# Fitting a helical minibinder to an FmdB zinc ribbon protein

A surface that mixes positive charges with exposed nonpolar groups poses a double problem: a binder must cover the oily patches while offering partners to any charges it shields from water. The target here, a bacterial regulatory protein containing an FmdB zinc ribbon domain, presents such a surface, mostly on loops.

Target sequence: MTTPYHLSYACTECRKSFKRHVNLMEEIPKELSCPDCGKPAINLGRHFKPPKKSDKKQWEKIKFLIDNGFRFQKIRTGSGHHETIPYPETLEEAKEFVEKNKQYAKS

Starting binder, 67 residues: GGDPTANLSPADMRMMRRNAERIFRRMIAEGKLSRSEARQVLGNPKLSERKRVSIALDIVDNYIFDS

Co-folded model of the target and the binder:
Amino acid sequence: MTTPYHLSYACTECRKSFKRHVNLMEEIPKELSCPDCGKPAINLGRHFKPPKKSDKKQWEKIKFLIDNGFRFQKIRTGSGHHETIPYPETLEEAKEFVEKNKQYAKS
Amino acid sequence: GGDPTANLSPADMRMMRRNAERIFRRMIAEGKLSRSEARQVLGNPKLSERKRVSIALDIVDNYIFDS
């Protein structure tokens, strides 16, 4: 029986995302081939919501975050993992966010 | 954005909890999660089951991104 665990894979070249239903008990790919261009689409997890394709500035922010180790993973802090650090709204905020939050970046 | 677990049926919630428990056991065996941390998340009586599963899945997500 499949689970309702869906991950968003994003292609910053095409400025689109697609969801894949996955089995948590199996190997989950960090990348898939973009169905439109064949370049890598990056696993951005179950929380990611794509901006409109026409919103080039939001897609620039997304690419910047991915390139710096932030794949929209939920950043939970504090005792019991109750606190979250929100992702930035603009590219300018993302530059500061990456510097302040280097400890949470993924390789 | 909203919590992806917000619209899960009770049956789907139970399944997602079981999946998180299985991965937590793997993480504990690998030394990447303590039994105390696991209990604080999945066994926390101050949280609703939906919140327990939501937090557990965020921990699982980070484990997947690191592996």

All structures and effects on binding are computed rather than measured, and may be mistaken. Every mutation is in the binder, and each mutant is built on and compared with the baseline, the best design so far.

## The N-terminal loop and the middle of helix 3

The first mutant combines p.Leu8Gly, p.Leu57Tyr and p.Asp66Leu. Originally, Leu8 touches target Pro4, Leu57 lies against target Tyr5 and Arg46, and Asp66 forms a salt bridge with target Lys106. The result is a predicted loss. Gly8 has no stable contact, Tyr57 exchanges target Arg46 for Leu24, and Leu66 meets target Arg71, Gln73 and Lys106 without pairing charges. Any of these could contribute.

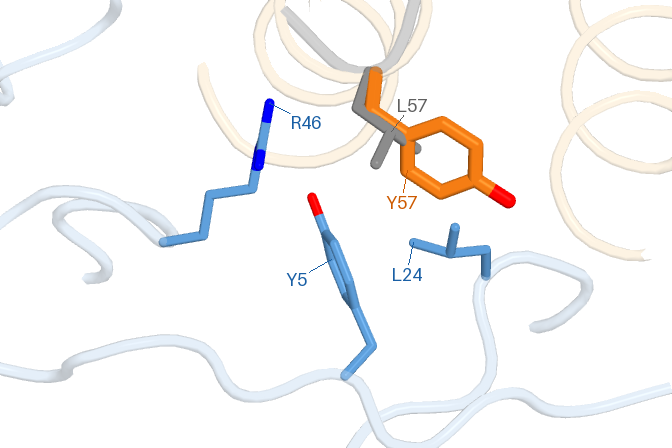
The p.Leu57Tyr mutation, with the old side chain gray, the new one orange, and target Tyr5, Leu24 and Arg46 blue. Each close-up shows one of several predicted models, with close polar atoms joined by dashes; the description keeps to bonds found in a majority of the models.

In helix 3, p.Asp58His replaces a residue that forms salt bridges with target Arg46 and Arg76, hydrogen-bonds to His47 and rests against Lys74. This mutant is far inferior by the score. No reliable pose emerges, plausibly because a largely neutral ring cannot replace a carboxylate between arginines.

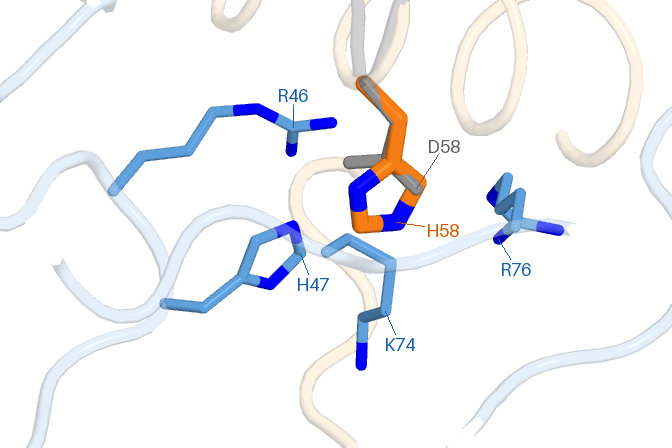
The p.Asp58His mutant laid onto the baseline pose, with target Arg46, His47, Lys74 and Arg76.

Next, p.Leu8Trp enlarges the loop residue touching target Pro4. The predicted gain is large, and this mutant becomes the baseline. Trp8 meets the same proline, whose ring probably favors a broad aromatic partner. Elsewhere, binder Glu37 hydrogen-bonds to target His81 and binder Val60 reaches target Leu24, although binder Ser54 loses its backbone hydrogen bond to target Arg46.

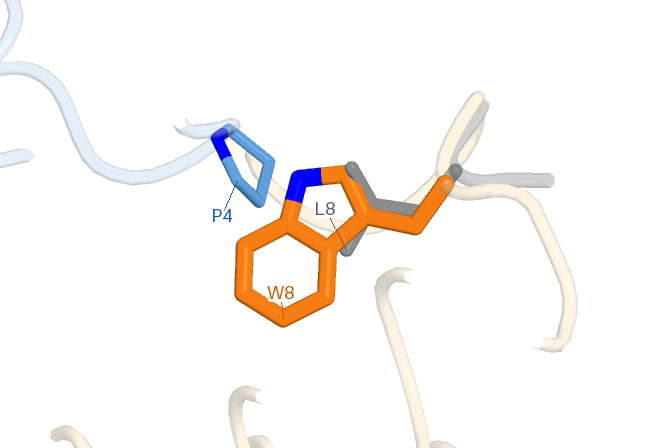
The p.Leu8Trp mutation beside target Pro4.

With Trp8 in place, p.Ile55Asn puts an amide where isoleucine lies against target Arg76. The mutant is much less likely to bind, by the model. Asn55 finds no lasting partner, and binder Asp58 and Ile59 lose packing against target Arg76 and His81, respectively. Isoleucine may therefore help seat its neighbors.

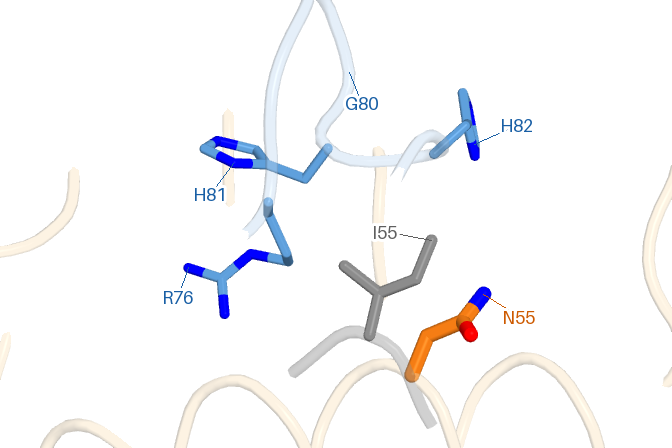
The p.Ile55Asn mutation with target Arg76, His81 and His82.

## Helix 3 and its flanking contacts

The next mutant carries p.Arg22Ile, p.Asp61Glu and p.Ser67Gln. Arg22 touches target Met25, Asp61 hydrogen-bonds to target Tyr5 and pairs with Arg46, and the Ser67 backbone bonds to target Lys30. The combination is superior by the score, and all three mutations join Trp8 in the baseline. Ile22 stays on target Met25, Glu61 reaches target Gly45 and hydrogen-bonds to the Arg46 backbone, and Gln67 only grazes target Lys30. Trp8 also gains a hydrogen bond to the backbone of target Pro4. Less positive charge and a longer acid could both help, but their effects cannot be separated.

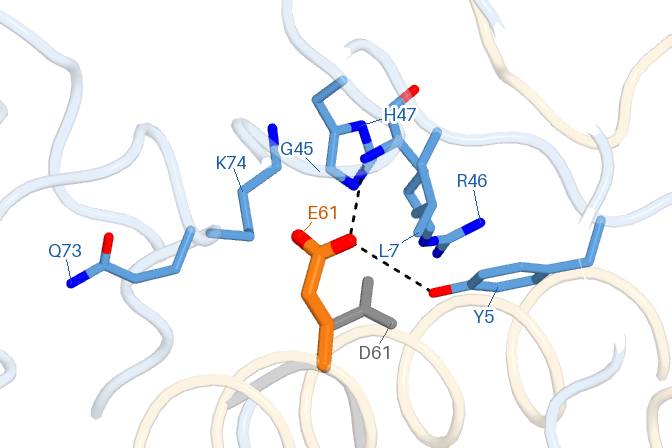
The p.Asp61Glu mutation amid target residues including Tyr5, Gly45 and Arg46.

The mutation p.Asp58Trp substitutes an indole for the acid linking target Arg46 and Arg76. A large predicted loss follows. Trp58 contacts target Lys74, Arg76 and Thr84, but this packing apparently cannot repay the missing salt bridges and hydrogen bond.

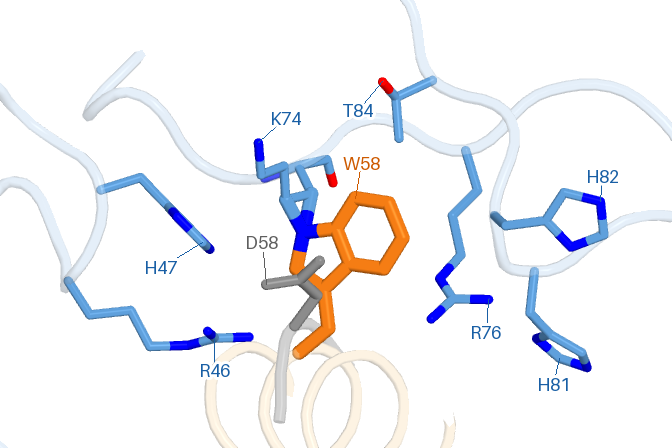
The p.Asp58Trp mutation with target Arg46, Lys74, Arg76 and Thr84.

Another mutant joins p.Ile22Val and p.Ile55Val, which shorten the residues on target Met25 and Arg76, with p.Asp58Asn at the arginine pair. It is far inferior by the score. Val22 retains its partner, Val55 shifts to target His81, and Asn58 hydrogen-bonds to target Arg46 and His47 without salt bridges. Lost charge is a likely cause, though the valines may share responsibility.

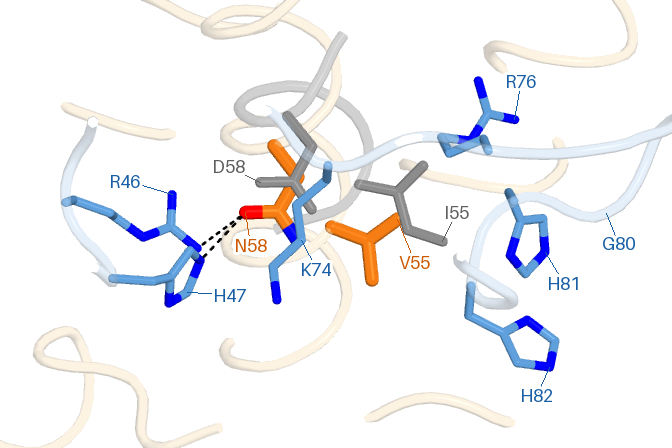
The p.Asp58Asn and p.Ile55Val mutations with target Arg46, His47, Arg76 and His81.

The set p.Ile23Val, p.Asp58Gly and p.Ile64Leu alters the residues facing target Leu24 and Met25, the arginine pair, and target Ile28, respectively. Binding is much less likely, by the model, which cannot place this mutant with confidence. Glycine removes the carboxylate and may loosen the helix, although its effect is not isolated.

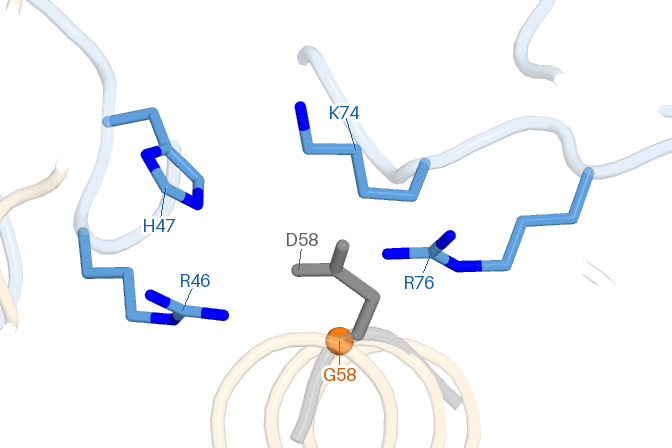
The p.Asp58Gly mutation with target Arg46, His47, Lys74 and Arg76.

## The C-terminal half of helix 3

The single mutation p.Glu61Trp replaces the acid that touches target Gly45 and bonds to the Arg46 backbone. The predicted loss is large. Trp61 spreads over target Leu7, Asn43, Gly45 and Gln73 but lacks that bond, while binder Phe65 loses target Asn43 and Leu44. The indole probably sacrifices a polar anchor and crowds its neighbor.

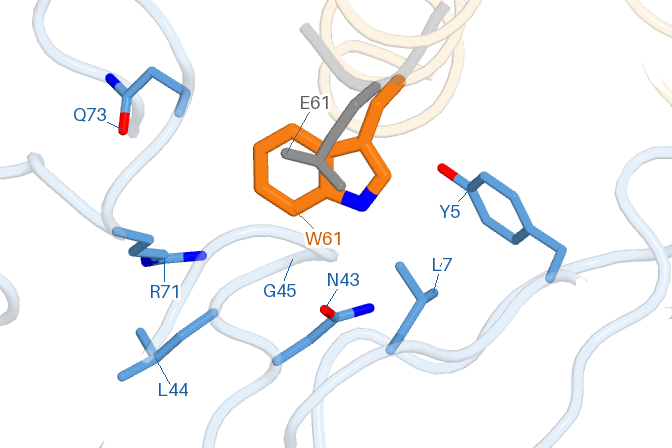
The p.Glu61Trp mutation with target Leu7, Asn43, Gly45 and Gln73.

Now p.Thr5Glu, p.Val60Ile and p.Asn62Glu come together. Thr5 and Val60 only brush target Arg46 and Leu24, whereas Asn62 touches target Gln73 and hydrogen-bonds to Lys106 and the Lys74 backbone. The mutant is far inferior by the score. Glu5 and Glu62 form salt bridges with target Arg46 and Lys106, and Ile60 remains marginal. However, binder positions 61 and 62 both lose their bonds to the target backbone, which may matter more than added charge pairs.

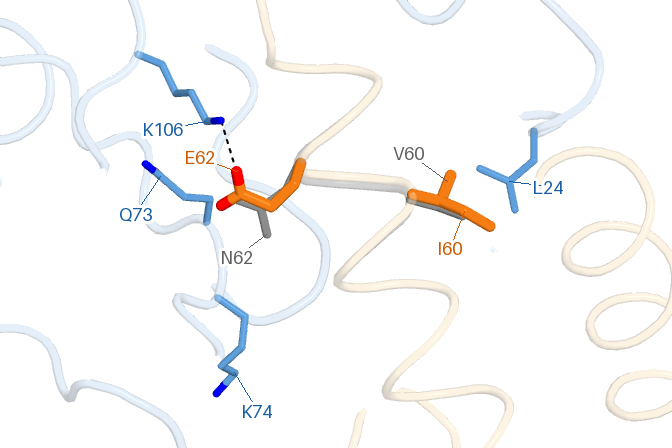
The p.Asn62Glu and p.Val60Ile mutations with target Leu24, Gln73, Lys74 and Lys106.

## The N-terminus and the face of helix 3

Near the N-terminus, p.Gly2Asp adds an acid where glycine scarcely reaches target Lys49. The mutant is about equal by the score and is not carried forward. Asp2 forms a salt bridge with that lysine, perhaps too exposed and mobile to contribute much.

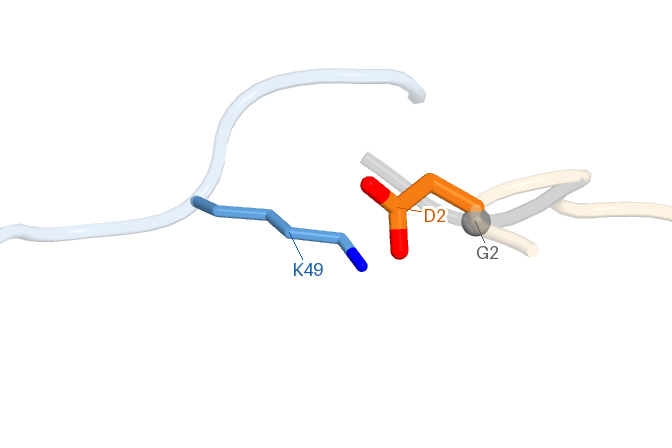
The p.Gly2Asp mutation beside target Lys49.

The mutation p.Ile55Leu moves the branch point of the side chain lying on target Arg76. This mutant is less likely to bind, by the model. Leu55 still touches the arginine, so the contacts do not explain the difference.

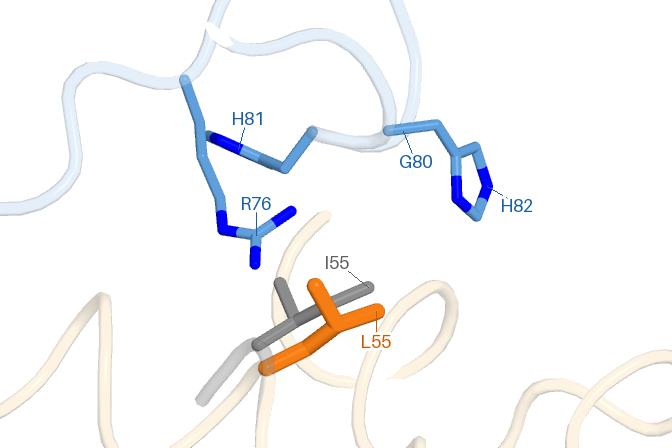
The p.Ile55Leu mutation with target Arg76, Gly80, His81 and His82.

Together, p.Leu57Pro, p.Ile59Val and p.Glu61Trp change the residues on target Tyr5 and Arg46, on His81, and on Gly45 and the Arg46 backbone. The outcome is a large predicted loss, with no dependable pose. Proline may disrupt helix 3, and Trp61 is already unfavorable alone.

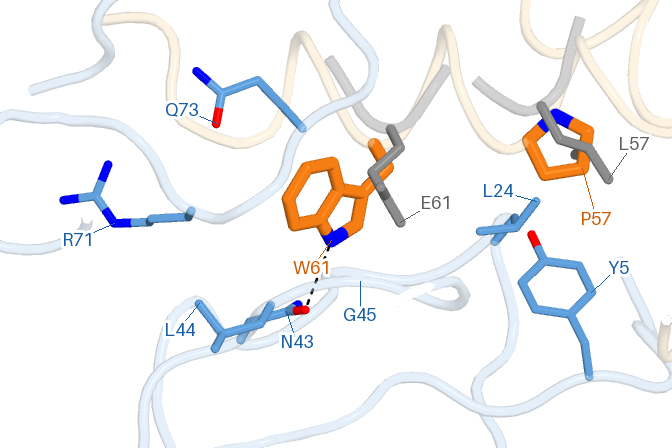
The p.Glu61Trp and p.Leu57Pro mutations with target Tyr5, Leu24, Asn43 and Gly45.

A further mutant combines p.Lys51Glu, p.Ile55Glu and p.Asp66Asn. Lys51 sits near the like charge of target Arg76, Ile55 rests on that arginine, and Asp66 pairs with target Lys106. The mutant is inferior by the score. Glu51 has no steady partner, Glu55 pairs with target Arg76 and hydrogen-bonds to His81, and Asn66 hardly reaches the lysine. The new bonds apparently fail to offset the lost packing and salt bridge.

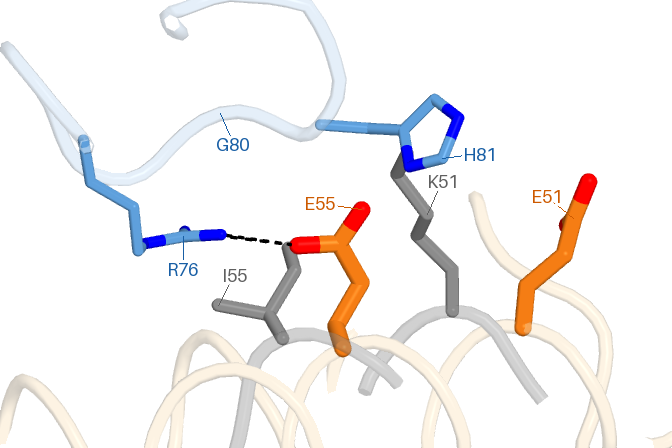
The p.Ile55Glu and p.Lys51Glu mutations with target Arg76, Gly80 and His81.

## Helix 1 and its preceding loop

The mutations p.Gly2Trp, p.Trp8Tyr and p.Asp12Ile affect the glycine near target Lys49 and two residues lying on target Pro4. A predicted loss results. Trp2 touches target Lys49 and bonds through its backbone to His47, and Ile12 keeps the proline contact. Tyr8, however, only skims target Pro4 and Tyr5 and lacks the hydrogen bond of Trp8. Losing the indole is a plausible cause, though not an isolated one.

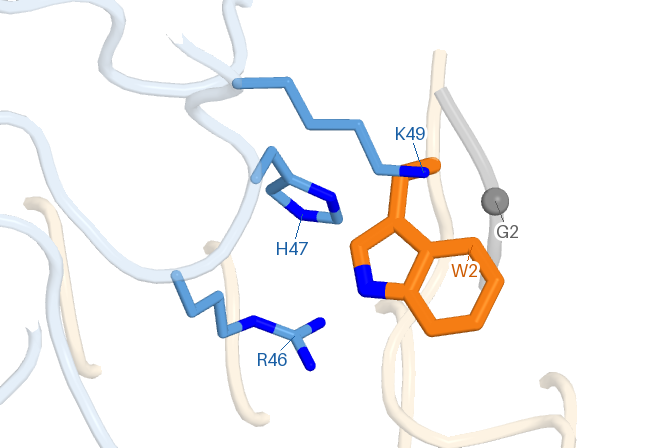
The p.Gly2Trp mutation with target Arg46, His47 and Lys49.

In helix 1, p.Ile23Glu places an acid where isoleucine meets target Leu24 and Met25. Binding is less likely, by the model. Glu23 keeps both contacts, but these nonpolar partners probably offer little compensation for stripping water from a carboxylate.

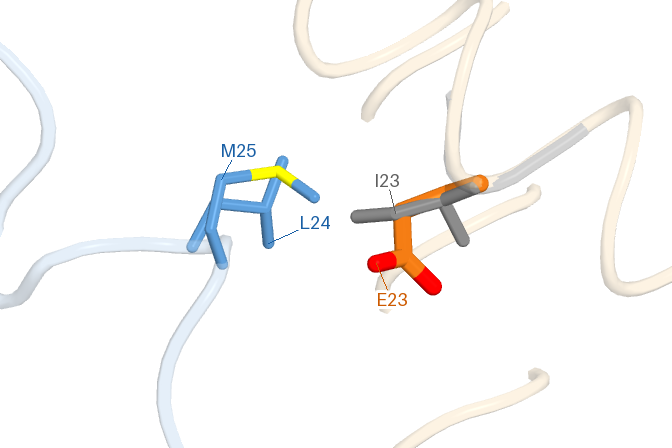
The p.Ile23Glu mutation with target Leu24 and Met25.

## The whole interface

The best design carries p.Leu8Trp, p.Arg22Ile, p.Asp61Glu and p.Ser67Gln. It is far superior to the start by the score, and its interface is predicted with confidence.

Final sequence: GGDPTANWSPADMRMMRRNAEIIFRRMIAEGKLSRSEARQVLGNPKLSERKRVSIALDIVENYIFDQ

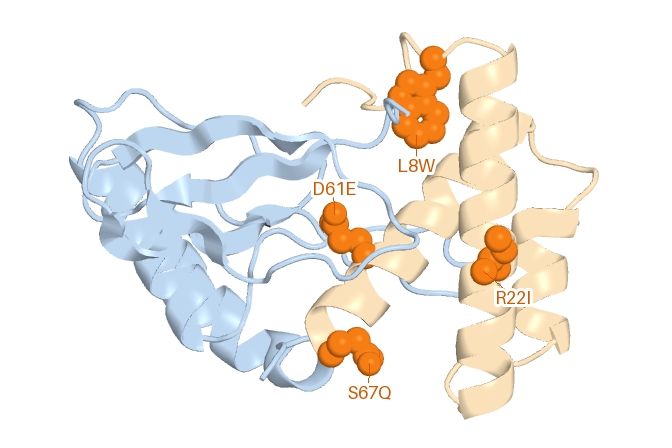
The final complex, with the target pale blue, the binder pale orange, and side chains differing from the start as orange spheres.

The predictions favor a binder centered on Asp58, whose carboxylate links target Arg46 and Arg76. Nearby, they favor polar side chains that reach the target backbone, as Glu61 and Asn62 do. The preferred nonpolar partners are tryptophan at position 8 for target Pro4, isoleucine at 55 for target Arg76, and isoleucine at 23 for target Leu24 and Met25. Binder Ile22, Leu57, Phe65 and Asp66 extend the interface, although none is tested alone.

The predictions argue against removing the charge at binder position 58, or introducing a bulky ring at 61, polar residues at 23 or 55, or proline within helix 3. Despite the target's many positive charges, extra salt bridges bring no evident predicted benefit, so existing packing and hydrogen bonds to the target backbone should not be traded for them.